# A nanobody against a Bacillus cytosolic protein

The target is a cytosolic protein from Bacillus, possibly a single domain of it: MSVLQKIQGFFSTHAETSDRHPVDELKSRYYKATAKQALEAVLDTLEGLDGCTVISVSEERGEVNAEAKKPRKSFVVATVVSVRPFETAVDFNVSTETFLPTDFGSSRGMVSTFYKELDRKLTKAKPNN

The starting nanobody, numbered sequentially along its chain: QVQLQESGGGLVQAGGSLRLSCTASGRTSSIRKMGWFRQAPGKDREFVAAIRWKSGYTDNAGSVKGRFTISRDNAKNTVYLQMNSLKPEDTAVYYCAAAEGGAYFDYEDADYWGQGTQVTVSS

All structures and binding changes here come from a computational model that judges predicted interfaces; none is measured.

## CDR3 and CDR1 along the target helix

Predicted binding to the target under A103P is preserved. The binder's A103, in CDR3, rests against A41 of a target helix, and proline extends that contact to the target's E40 and K121. The wider footprint brings no clear benefit, so the starting sequence remains the best design so far.

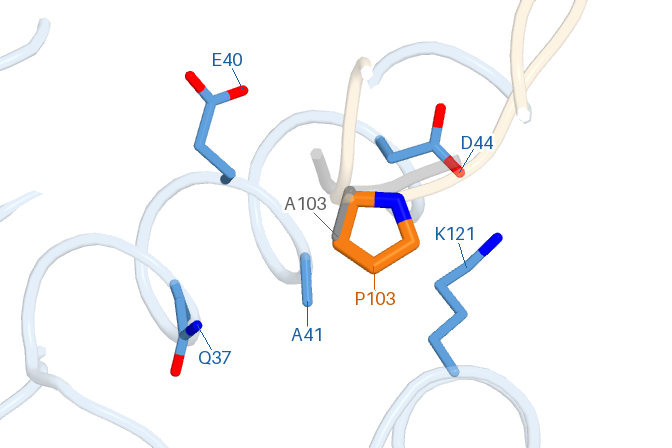
A103P near the target's E40, A41 and K121, with the old side chain in gray, the new one in orange and target residues in blue. Only one of the repeated predictions is pictured each time, with dashes for its possible hydrogen bonds; the description keeps to bonds found in a majority of the models.

Consider R32I/Y104F. Relative to the starting design, the predicted affinity is lowered. The binder's R32, in CDR1, forms a salt bridge with the target's D44 and a hydrogen bond to its backbone, whereas isoleucine only grazes D44 and E47. In CDR3, Y104 lies against the target's Q37, but F104 finds no lasting partner. Contacts from the binder's S55, D59 and A103 also lapse. The lost charge pair is a plausible cause, although this design cannot separate the edits, and neither is kept.

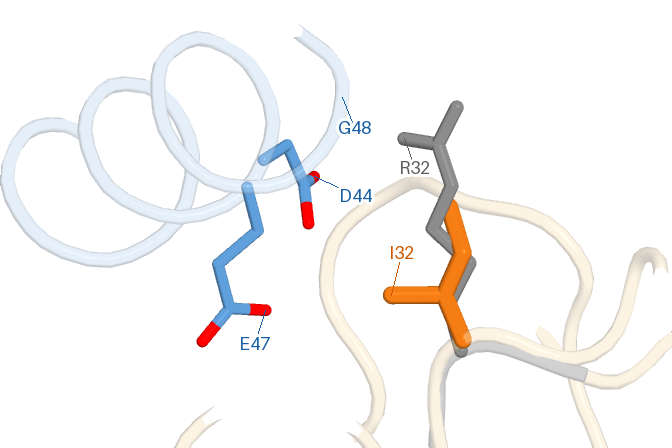
R32I beside the target's D44, E47 and G48.

In the A103P/Y104F variant, the modelled bond with the target is stronger than in the starting design. The binder's P103 touches the target's A41 and D44, while F104 keeps the contact with Q37 and reaches the target's L122. The binder's R32 also no longer sits close to the like charge of the target's K121. Since proline alone makes little difference, the gain appears to need F104, whose nonpolar ring suits a leucine neighbor, though it may need the proline too. Both edits are carried forward.

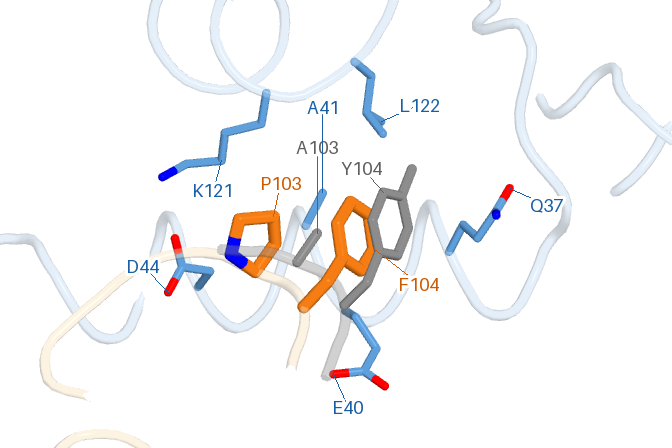
A103P/Y104F among the target's Q37, A41, D44 and L122.

The predicted affinity of the Y57L/P103R variant, set against the best design so far, comes out far behind. The binder's Y57, in CDR2, hydrogen-bonds to the target's K36 and E59 and lies against its L39, E40, L43 and V57. Leucine has neither the hydroxyl nor the broad ring, and arginine puts a long, charged chain where P103 fits against the target's A41 and D44. The model finds no reliable binding arrangement, so either edit could be responsible. Both are dropped.

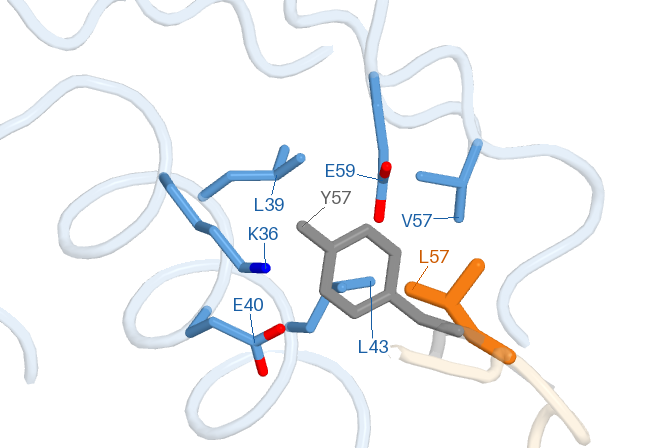
Y57L facing the target's K36, L39, E40, L43, V57 and E59.

Swapping in R32I alone leaves the nanobody a much weaker predicted binder. Once again, the salt bridge and backbone hydrogen bond to the target's D44 give way to glancing contact. The binder's R52 and G102 gain hydrogen bonds involving backbone atoms, but its S55 loses one to the target's E47, and P103 leaves the target's A41. With the edit isolated, the likely lesson is that this acidic stretch prefers a positive hydrogen-bond donor to a short hydrocarbon. R32 stays.

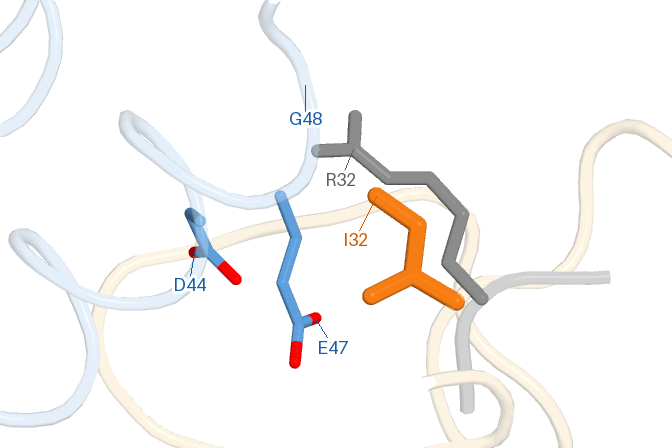
R32I next to the target's D44, E47 and G48.

If we introduce Y107D, the model shows looser binding. Neither tyrosine nor aspartate at this CDR3 position holds a steady contact with the target, so the contacts do not explain the loss. Added negative charge near an acidic surface, or altered support for the loop, could contribute. The edit is set aside.

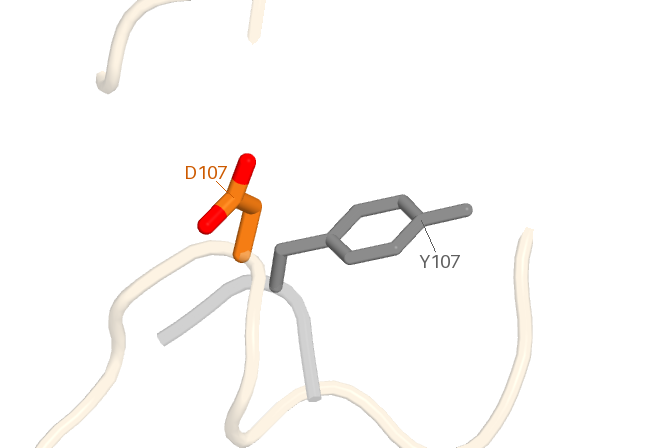
Y107D, with no target residue close enough to be drawn.

## Around the acidic patch

Predicted binding under R52L/S55G is severely impaired. The binder's R52, in CDR2, forms salt bridges with the target's E40, D44 and E47 and also leans on its L43. Nearby, the binder's S55 hydrogen-bonds to E47 through both backbone and side chain. Leucine removes the charge and glycine removes the hydroxyl, and no convincing complex emerges. The damage cannot be divided between the edits, and neither is retained.

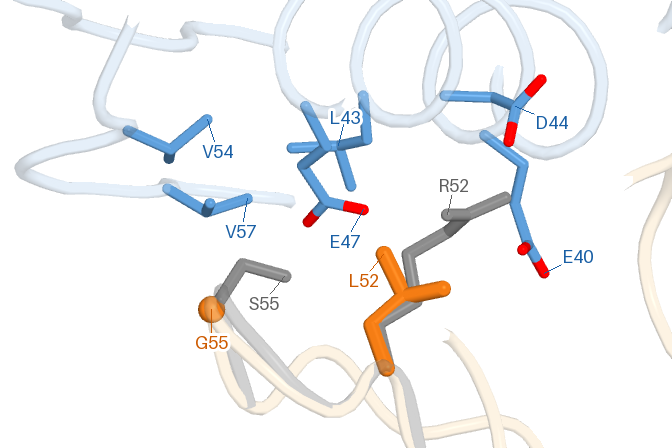
R52L/S55G, laid onto the earlier design's pose, near the target's E40, L43, D44, E47 and V54.

Consider K33D. Relative to the best design so far, the computed affinity is sharply lowered. The binder's K33, in CDR1, forms a salt bridge with the target's E40, and with aspartate there the model cannot place the nanobody with confidence. Reversing the charge probably turns attraction into repulsion, so the lysine is kept.

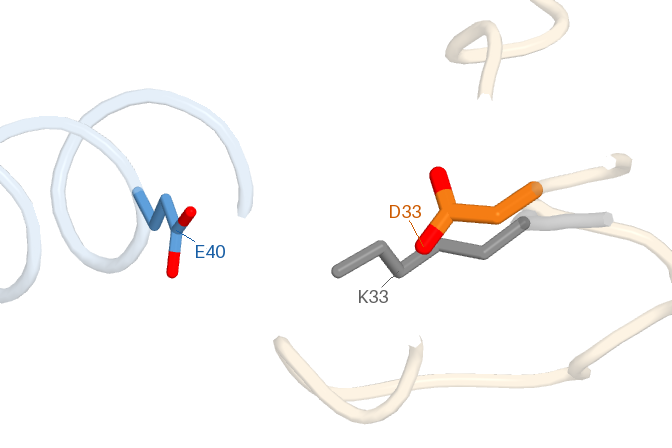
K33D opposite the target's E40.

In the R52F variant, the predicted bond with the target is much weaker than in the best design so far. Phenylalanine still lies against the target's E40, L43 and E47, but it cannot form arginine's salt bridges. CDR3 contacts shift too: the binder's G102 and F105 gain partners, while P103 loses the target's A41 and D44, and F104 loses Q37. Filling the space is evidently not enough where carboxylates surround the side chain. R52 remains.

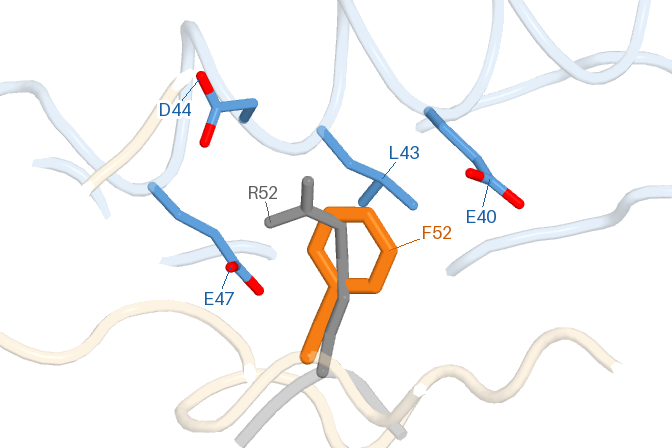
R52F amid the target's E40, L43, D44 and E47.

The modelled affinity of the K54Y variant, set against the best design so far, comes out far behind. The binder's K54, in CDR2, lies along the target's E47 and hydrogen-bonds to its backbone. Tyrosine yields no dependable pose. A flexible, positive chain probably suits this acidic end of the helix better than a bulky neutral ring, and the edit is discarded.

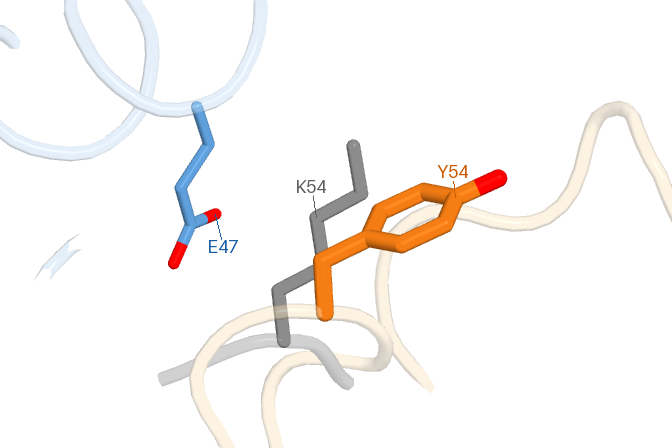
K54Y beside the target's E47.

Swapping in W53L leaves the nanobody a stronger predicted binder. Neither tryptophan nor leucine at this CDR2 position makes lasting contact with the target, so there is no direct explanation. The residue sits between the binder's R52 and K54, and a smaller side chain may help that stretch settle. W53L joins A103P/Y104F in the best design so far.

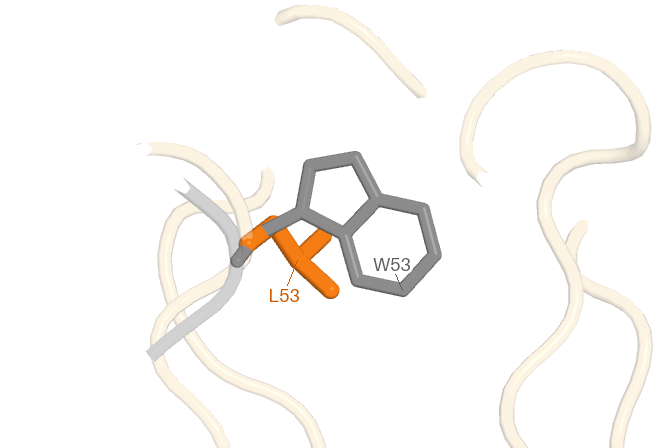
W53L, with no target residue near enough to be drawn.

## The edge of the interface and the CDR3 loop

If we introduce D59F/P103D, the prediction is much looser binding. The binder's D59 forms a salt bridge with the target's K36, despite lying near the like charge of the target's E40. Phenylalanine gives up that pairing, while aspartate at binder position 103 brings negative charge to where proline meets the target's D44. No trustworthy pose results. Either change could be costly, and both are left behind.

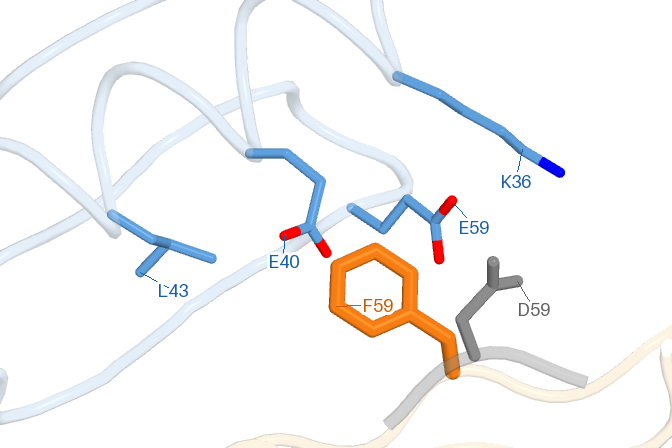
D59F near the target's K36, E40, L43 and E59.

Predicted binding under Y107D, now in the design carrying L53, is impaired. Binder position 107 again has no steady partner before or after. Elsewhere, the binder's R52 gains a hydrogen bond to the backbone of the target's E40, and P103 loses touch with the target's D44. Any effect seems indirect, and the tyrosine stays.

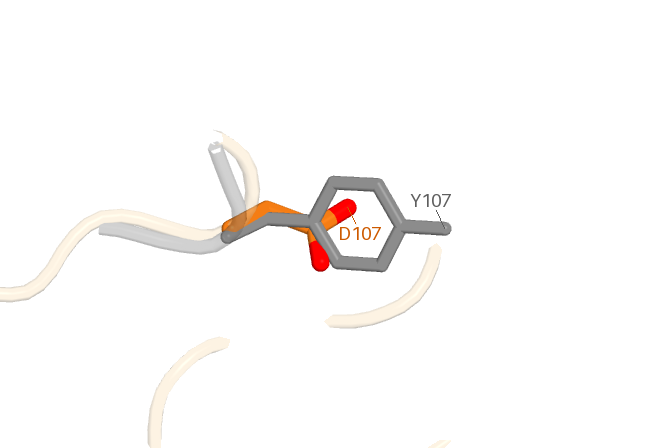
Y107D in the design carrying L53, with no target residue close enough to be drawn.

Consider D109E. Relative to the best design so far, the expected affinity is lowered. This CDR3 edit keeps the charge and adds a methylene group, and neither residue engages the target steadily. As in the preceding design, the binder's R52 gains a hydrogen bond to the target's E40 backbone while P103 parts from D44. The longer chain may disturb the loop, but the contacts leave the cause open. D109 is retained.

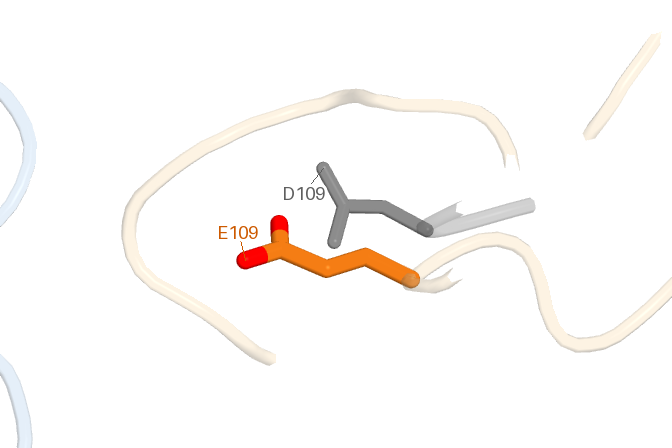
D109E, with no target residue near enough to be drawn.

In the R52Y/G102I variant, the computed bond with the target is far weaker than in the best design so far. Tyrosine touches the target's E40, L43 and E47 but gives up the salt bridges that R52 makes with D44 and E47. The binder's G102 only brushes the target's D44, whereas isoleucine reaches its K121. The binder's Y57, D59 and P103 each lose a contact, and its D59 approaches the like-charged E59 of the target. The result echoes R52F, although G102I may share the blame. Neither edit is kept.

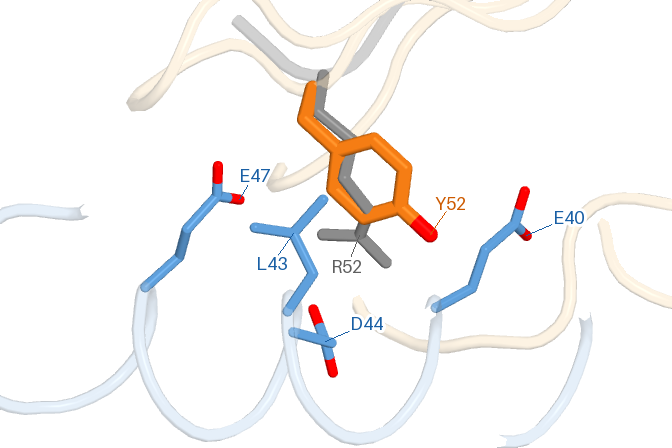
R52Y among the target's E40, L43, D44 and E47.

The predicted affinity of the A110F variant, set against the best design so far, comes out ahead. Binder position 110, in CDR3, has no steady target contact with either residue. Elsewhere, the binder's Y57 gains a hydrogen bond to the target's E40 while leaving the target's L39 and V57, and P103 comes to rest against E40 too. The ring may brace the loop and so adjust the fit indirectly. A110F is carried forward.

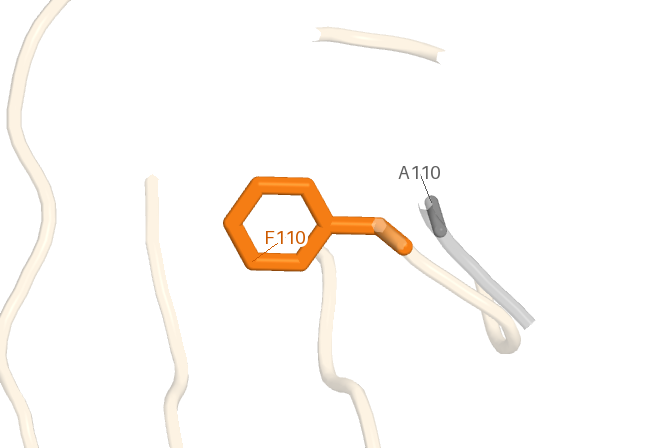
A110F, with no target residue close enough to be drawn.

Swapping in Y107D, this time alongside F110, leaves the nanobody about an equally good binder in the model. Position 107 still has no steady contact with the target. The earlier penalty is absent, which suggests that it depends on the surrounding loop rather than on charge alone. With no gain, the edit is not adopted.

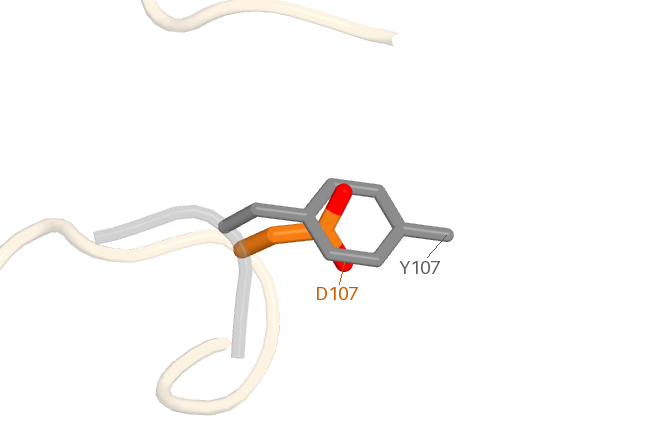
Y107D in the design carrying F110, with no target residue near enough to be drawn.

If we introduce G101R, we see steady predicted binding. The binder's G101, in CDR3, just skims the target's D44. Arginine finds no lasting partner, and the binder's P103 loses its contact with the target's E40. A positive charge apparently adds little unless it is placed to meet a carboxylate, and the glycine stays.

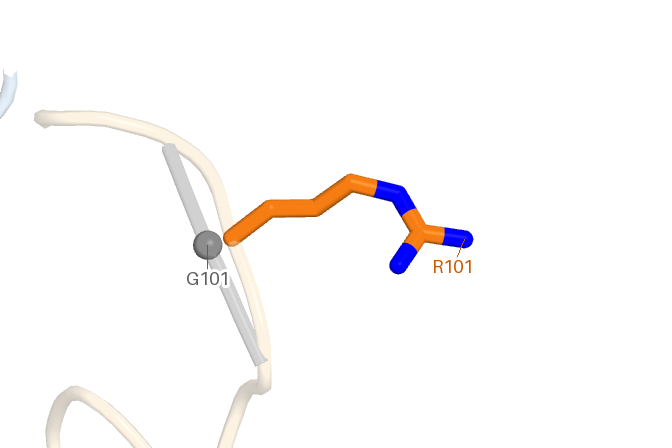
G101R, with no target residue close enough to be drawn.

## What the target asks of a binder

The best design overall carries W53L/A103P/Y104F/A110F. It is predicted to bind far better than the starting nanobody, with a confidently modelled interface.

Its sequence: QVQLQESGGGLVQAGGSLRLSCTASGRTSSIRKMGWFRQAPGKDREFVAAIRLKSGYTDNAGSVKGRFTISRDNAKNTVYLQMNSLKPEDTAVYYCAAAEGGPFFDYEDFDYWGQGTQVTVSS

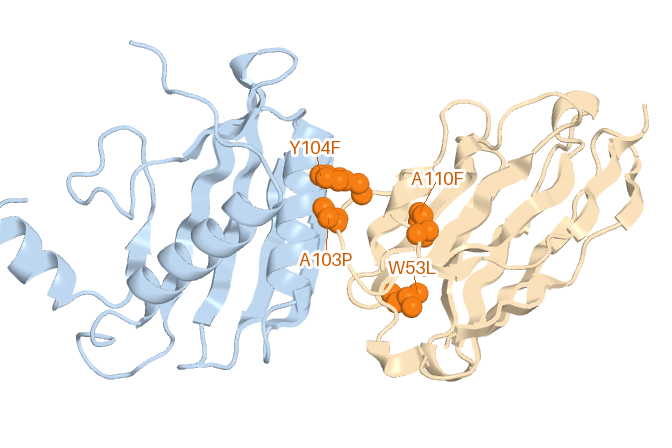
The whole final complex, with the target in pale blue, the binder in pale orange and the side chains that differ from the start as orange spheres.

The predictions favor a binder that meets the target's acidic helix face, E40, D44 and E47, with well-placed positive charges and hydrogen-bond donors. In CDR2, R52 pairs with the target's D44 and E47, while K54 and the small, polar S55 attend to E47. The binder's Y57 offers a hydroxyl to the target's E40 and a ring to L43, and its acidic D59 answers the target's K36. The evidence for S55, Y57 and D59 comes from contacts and paired edits only. The binder's R32 and K33 are also worth keeping: replacing either is costly in earlier designs, although neither is among the final contacts.

In CDR3, the model favors nonpolar rings, with P103 over the target's E40, A41 and D44, F104 against Q37 and E40, and F105 against E40. It also favors leucine at binder position 53 and phenylalanine at 110, both of which appear to act indirectly.

The predictions argue against replacing the binder's R32, R52 or K54 with uncharged hydrophobic or aromatic residues, and against reversing the charge of K33. Charged residues at position 103 appear only in much poorer paired designs, so they remain suspect. Even away from direct contact, D109E is unfavorable and Y107D is at best neutral.